The target is a bacterial translation elongation factor EFTu-like domain-containing protein.

Target sequence: MVVLGRAEVRATFKIPKHGFIAGCYVVEGEIRRNAKARVLRQTEVKFEGEFASLKHHTEDVREIRQGFECGIGLKGFNDIKVGDQIECFTTELVPVA

Starting binder: GRVVARYKNGTVSLEDENGIYEIVQLIKTEDNYLWVLFLYYDKKENTSRYGFSRLPIDPDADVEALTFEELKDILEKVRSLQ

The predicted pose of the binder on its target:
């Protein structure tokens, strides 16, 4: 397992037909749309799965680096709350080229 | 180009030559930022997509009591970030 980055949930939105989206600020590393997501609430893992969406302003983006805000959707998880941490990670070993 | 603001269906929209920005939800956070969820209609593509912006806001602002002019100003700031 390799941790790629971490975002803090600063706001939550209920979007008709799309479910809940987290307004996040990336505090470390990067969030990648095609990586795995883990929701941490204090000391508890509340969700582990896949991103449903990753947006910056009006754009669907593949990745977003620390220092930027983003909208994050999670597949099948709507219990997201302000103060949660979203950890972005991969389970595959990446060969050093 | 020309920018026109409208009140429609209980919300405010801002239209320019390229598209229409419509406020969907506003959330003021304790660190005095305004998170703006908006819907953007792209006139050329004839498609809509949600967008997210974060703006500084007066700590004393009451998000539930903003005037049309204040909502218009918010959308103008959102548009300038695009």
């Amino acid at each position: 397992m390799v941790v790629l980055g971490r975002a803090e949930v600063r706001a939550t939105f209920k979007i008709p037909k799309h479910g809940f989206i987290a307004g996040c600020y990336v505090v470390e590393g990067e969030i990648r749309r095609n990586a795995k997501a883990r929701v941490l609430r204090q000391t508890e893992v509340k969700f582990e799965g896949e991103f449903a969406s990753l947006k910056h302003h009006t754009e669907d983006v593949r990745e977003i680096r620390q220092g930027f805000e983003c909208g994050i959707g999670l597949k099948g998880f709507n219990d997201i709350k302000v103060g949660d941490q979203i950890e972005c990670f991969t389970t595959e070993l990446v060969p050093v080229a | 180009g020309r920018v026109v603001a409208r009140y429609k269906n209980g919300t405010v929209s801002l239209e320019d030559e390229n598209g229409i920005y419509e406020i969907v939800q506003l959330i003021k956070t304790e660190d005095n930022y305004l998170w703006v969820l908006f819907l953007y209609y792209d006139k050329k593509e004839n498609t809509s997509r949600y967008g997210f912006s974060r703006l500084p806001i007066d700590p004393d602002a009451d998000v539930e009591a903003l005037t049309f002019e204040e909502l218009k100003d918010i959308l103008e700031k959102v548009r300038s970030l695009q």

All structures and binding outcomes here are computed predictions, and none comes from an experiment.

Step 1 makes the binder replacements W35→M, R49→N and R54→F. On the target, W35 rests against R10, A11, G23, C24 and E69, R49 hydrogen-bonds to the T58 backbone, and R54 touches Y25 and E69. The predicted effect is strongly negative. No reliable bound arrangement emerges, and the loss cannot be assigned to any one replacement.

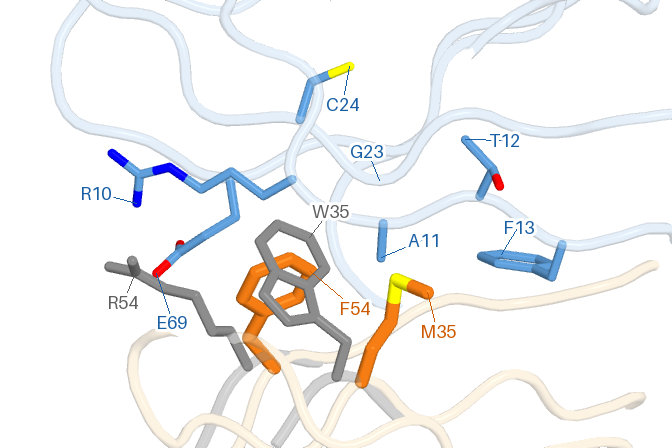
W35→M and R54→F, with old side chains gray, new ones orange, and target residues including R10, A11 and E69 blue. Each close-up shows one of several predicted models, with close polar atoms joined by dashes; some don't hold up in repeat predictions, and the text doesn't count them.

Step 2 is F52→Q, at a binder ring that touches target F13, I21, K55 and G71. The predicted effect is neutral, and F52 stays. Glutamine keeps the backbone pairing with target H57, hydrogen-bonds to the K55 backbone and contacts C70 and G71. The new polar bond may offset the lost aromatic packing.

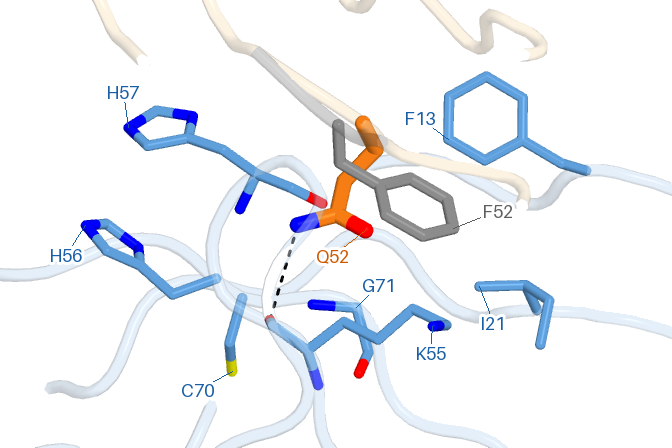
F52→Q among target F13, I21, K55, H57 and G71.

Step 3 tries W35→Q alone, changing the binder ring that covers target R10, A11, G23, C24 and E69. This is predicted to destabilize the complex greatly. The binder can no longer be placed with confidence, probably because glutamine cannot cover the surface around small residues such as target A11 and G23 as a broad indole does.

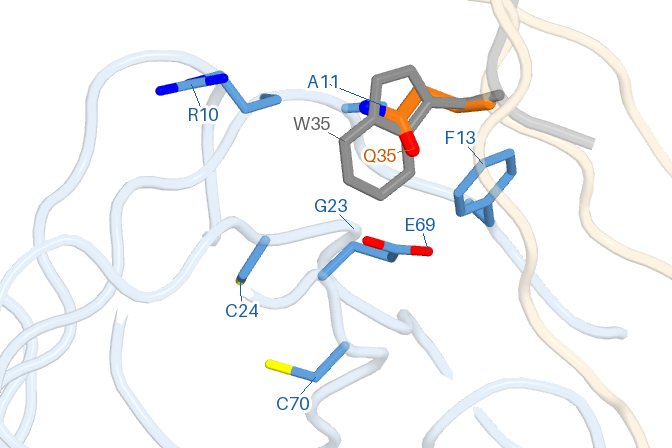
W35→Q beside target R10, A11, G23 and C24.

Step 4 combines I27→L, Y50→R and L81→E. Binder I27 touches target A11 and F13, Y50 touches I15 and H18, and L81 touches H57. Against the running best, the predicted effect is negative. L27 loses target A11 and R50 loses H18, while E81 still reaches H57. Binder Y40 also leaves target T58, and F52 loses a hydrogen bond to H57, so the cost may be spread across the interface.

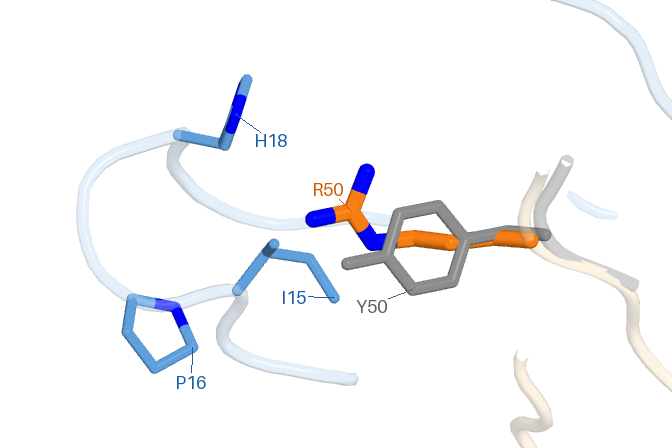
Y50→R near target I15, P16 and H18.

In step 5, L37→R replaces a binder leucine lying against target F13 and I15. The replacement is predicted to destabilize the complex. Arginine keeps both partners, while binder Y50 loses target I15 and the L81 backbone gains a hydrogen bond to target H57. A long, charged side chain may suit this nonpolar patch poorly.

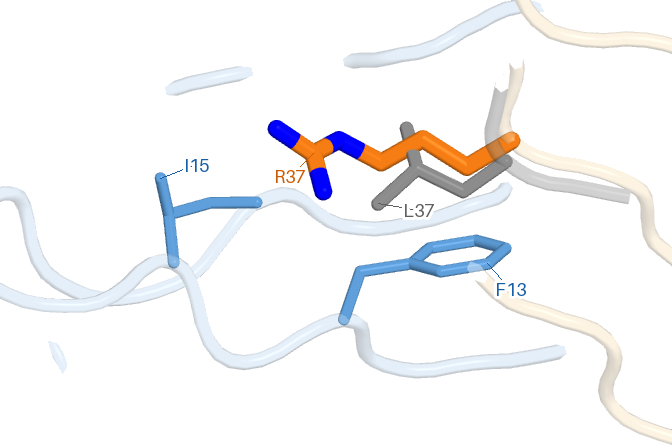
L37→R beside target F13 and I15.

Step 6, W35→T, returns to the binder tryptophan spanning target R10, A11, G23, C24 and E69. A large negative effect is predicted. There is no dependable model of the bound state, but a short, branched threonine seems unlikely to fill the space the ring leaves.

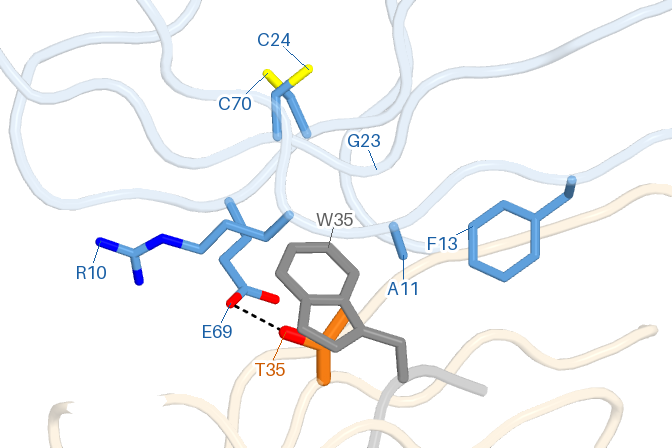
W35→T with target R10, A11, G23 and E69.

Step 7 brings together L37→K, S53→V and E64→D. Binder L37 contacts target F13 and I15, S53 grazes H57, and E64 has no lasting target partner. The predicted effect is negative. K37 keeps leucine's contacts and bonds to the target K14 backbone, and V53 settles against target H57, but binder F52 loses target G71 and a hydrogen bond to H57. As with arginine, positive charge at position 37 is a suspect, though it is not isolated here.

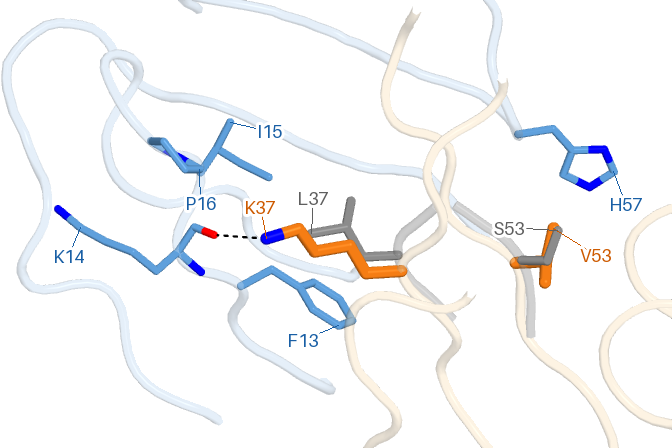
L37→K and S53→V with target F13, K14, I15 and H57.

Step 8 pairs Q25→E with F38→Y, at binder residues touching target F13 and T58, respectively. The pair is predicted to stabilize the complex and enters the running best. Both contacts persist, and binder F52 loses a hydrogen bond to target H57, so contacts do not explain the gain. Glutamate might complement nearby target K14, but either replacement could be responsible.

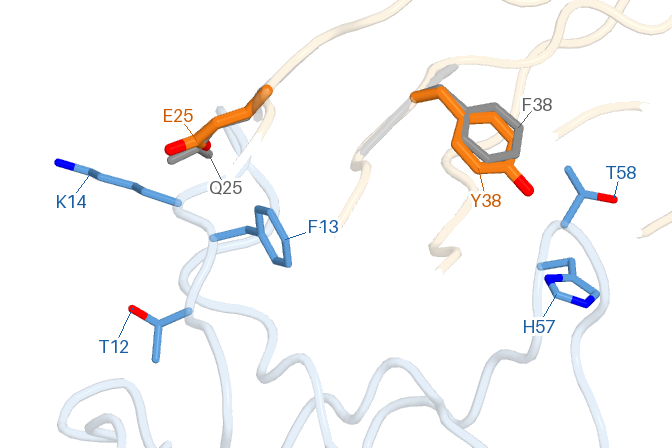
Q25→E and F38→Y with target F13, K14, H57 and T58.

Step 9 is R54→K. The binder arginine lies against target Y25 and E69, close to the like charge of R10. The predicted effect is strongly negative. Lysine keeps E69 but loses Y25, although binder F52 regains its bond to target H57. Since the charge is unchanged, the flat guanidinium group's fit against the tyrosine is probably what matters.

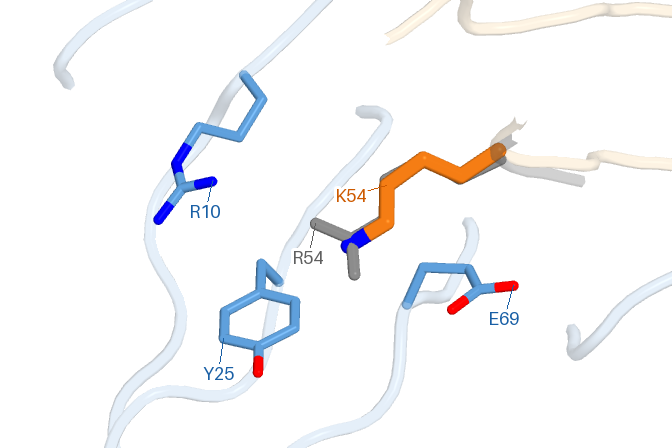
R54→K among target R10, Y25 and E69.

Step 10 introduces R49→H and Q82→H, where both binder residues hydrogen-bond to target T58, R49 to its backbone. Together they are predicted to destabilize the complex. The histidines touch T58 without bonding to it, which suggests that simple contact is a poor substitute for those hydrogen bonds.

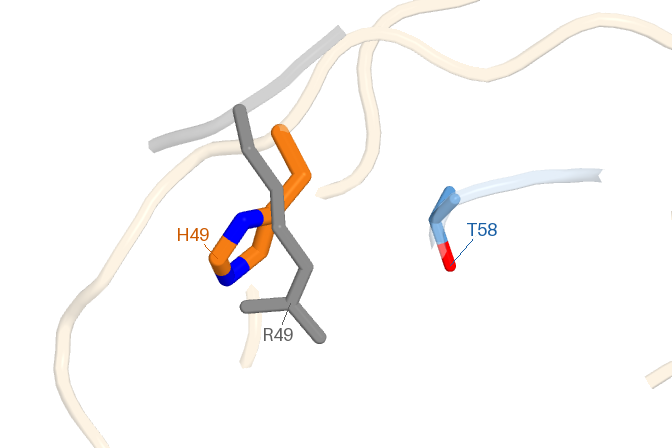
R49→H next to target T58.

In step 11, W35→D puts an acid where the binder ring meets target R10, A11, G23, C24 and E69. Severe destabilization is predicted. Aspartate reaches only A11 and the binder shifts, breaking the salt bridge from its D31 to target R10, and parting I27 from target A11 and F52 from target I21. The tryptophan appears to hold the wider interface in register.

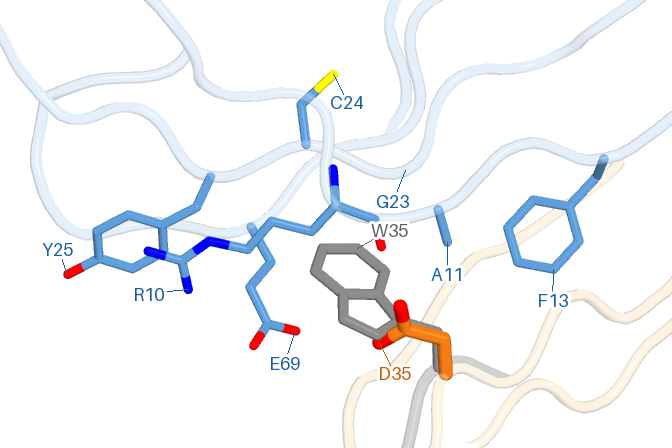
W35→D with target R10, A11, G23 and E69.

Step 12 makes I27→V, Y38→F and I74→L. Binder I27 touches target A11 and F13, Y38 touches T58, and helix residue I74 has no stable target contact. The predicted effect is negative. V27 and F38 keep the same partners, and L74 remains off the interface. The smaller valine or the missing hydroxyl may matter, but the contacts leave the cause open.

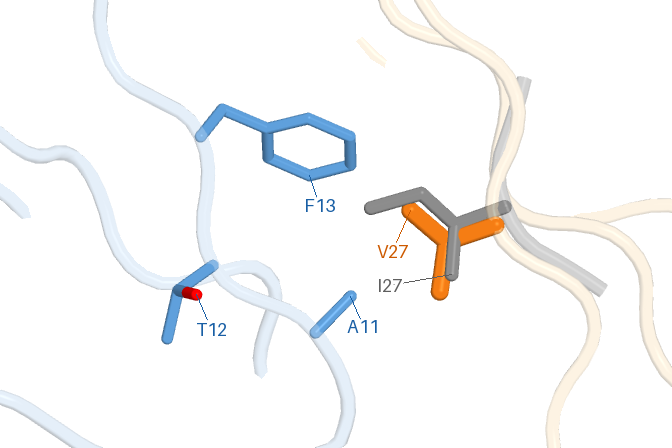
I27→V beside target A11, T12 and F13.

Step 13 tries L37→S at the binder leucine that contacts target F13 and I15. The predicted effect is positive, and S37 joins E25 and Y38 in the running best. Serine touches only F13, so added packing is not the explanation. Taken with the arginine and lysine variants, this hints that the site prefers a small, uncharged side chain.

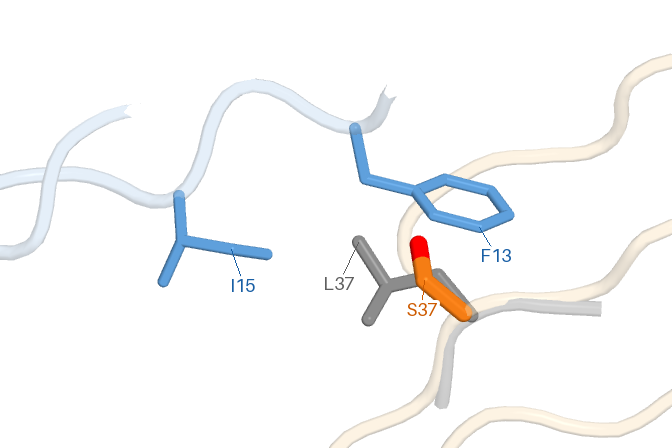
L37→S beside target F13 and I15.

Step 14 combines E25→W and T29→E. Binder E25 rests on target F13, while T29 only brushes R10. The combination is predicted to destabilize the complex substantially. W25 keeps F13 and bonds to the target K14 backbone, and E29 forms a salt bridge with R10. However, binder D31 loses its own bridge to R10, and R49 and R54 lose packing with target T58 and Y25. The new interactions may displace more useful ones.

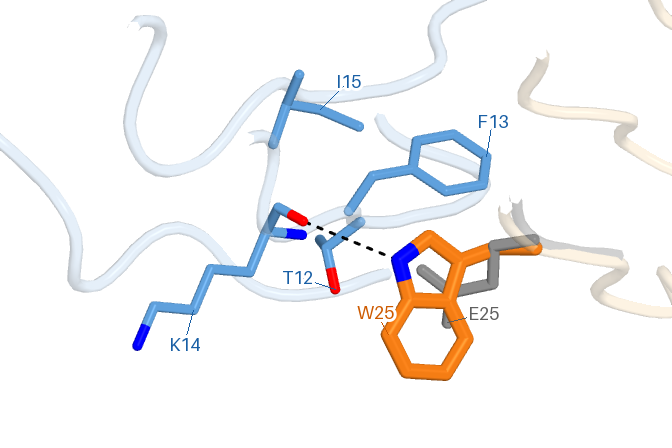
E25→W near target F13, K14 and I15.

Step 15 applies Y38→H, Y50→D and G51→Y. Binder Y38 contacts target T58, Y50 contacts I15, and G51 lies just within reach of H57 and T58. The predicted effect is very negative, with no trustworthy placement of the binder. Crowding at position 51 or a charge beside target I15 could each contribute.

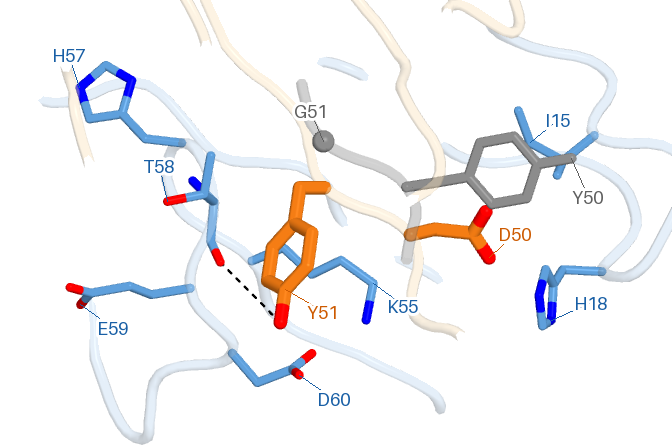
Y50→D and G51→Y with target I15, H18, H57 and T58.

Step 16 makes I27→V, W35→N and S53→L. Binder I27 touches target A11 and F13, W35 covers the patch around G23, and S53 now hydrogen-bonds to H57. These replacements are predicted to destabilize the complex greatly. The bound arrangement becomes uncertain. Judging by the single replacements of W35, losing the ring could be enough, though the other changes may add to the cost.

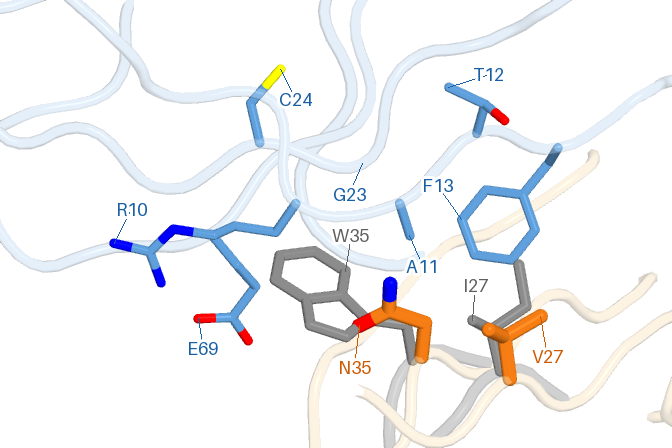
W35→N and I27→V, overlaid on the earlier design's pose, with target R10, A11, F13 and G23.

Step 17 groups I27→V, Y50→F and D73→E. Binder I27 meets target A11 and F13, Y50 meets I15, and D73 has no persistent target partner. A negative effect is predicted. The contacts are unchanged and offer no explanation. Valine at position 27 recurs among the less favored designs, but is never tested alone.

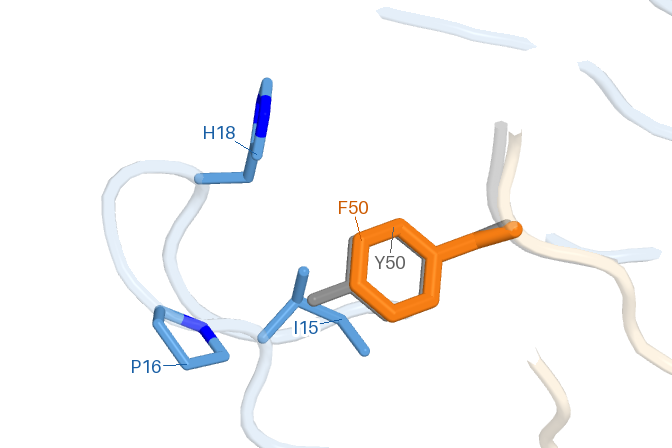
Y50→F near target I15, P16 and H18.

Step 18 tests I27→A, R49→A and L81→F. Binder I27 lies on target A11 and F13, R49 bonds to the T58 backbone, and L81 touches H57 and bonds to it through its own backbone. The predicted effect is strongly negative. A27 loses A11, A49 leaves T58, and F81 touches H57 without the bond. New contacts from binder Y50 to target I21 and K55 apparently fail to compensate.

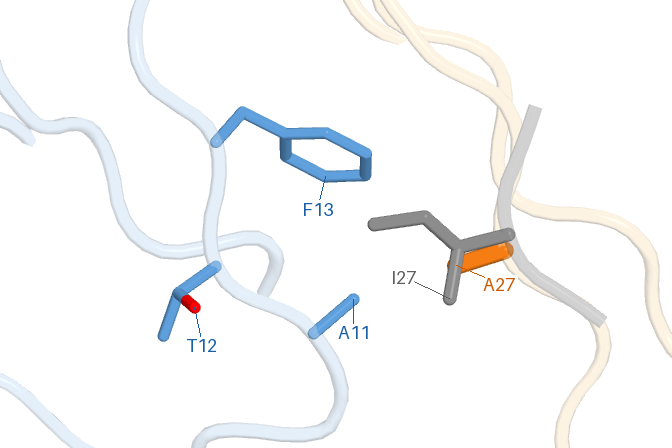
I27→A beside target A11, T12 and F13.

Step 19 makes T11→I, T29→S and E64→D. Binder T29 skims target R10, while T11 and E64 have no sustained target contact. The set is predicted to stabilize the complex and is carried into the running best. S29 still only skims R10, and I11 and D64 stay off the interface, so the contacts do not account for the gain.

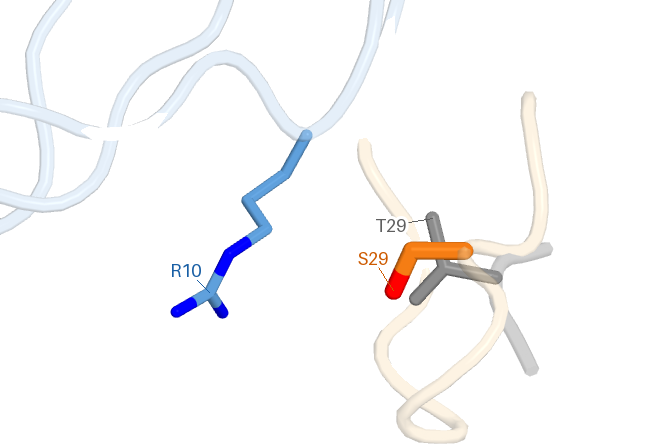
T29→S next to target R10.

The overall best design carries T11→I, Q25→E, T29→S, L37→S, F38→Y and E64→D. Relative to the start, their combined predicted effect is strongly positive, and the interface is modelled with confidence.

Final binder: GRVVARYKNGIVSLEDENGIYEIVELIKSEDNYLWVSYLYYDKKENTSRYGFSRLPIDPDADVDALTFEELKDILEKVRSLQ

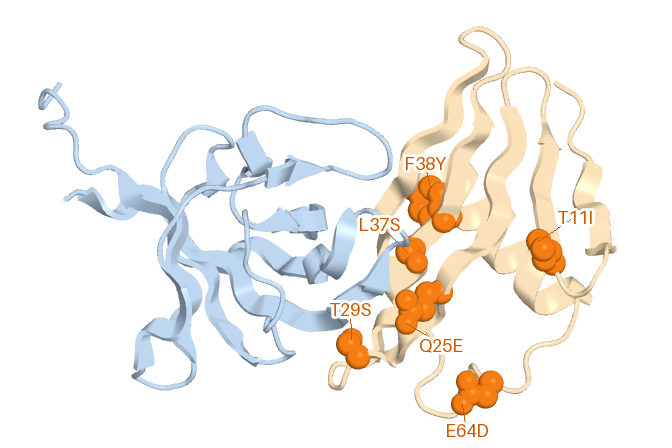
The final complex, with the target pale blue, the binder pale orange and side chains that differ from the start as orange spheres.

Against this target, the predictions most clearly favor a tryptophan at binder position 35, covering the surface around target A11, G23 and C24, and an arginine at 54, lying against target Y25 and E69. Binder position 52 pairs its backbone with target H57 and accepts either phenylalanine or glutamine. Around target F13, the favored binder has a small serine at 37, along with I27 and E25. It also keeps D31 bridged to target R10, Y50 against target I15, and Y38, R49 and Q82 at target T58, the latter two through hydrogen bonds. Apart from S37, these last preferences rest on combined replacements or modelled contacts and are less certain.

The predictions argue against smaller polar residues at binder position 35, lysine at 54, long positive side chains at 37, and adding contacts at the expense of the existing ones with target R10, Y25 and T58.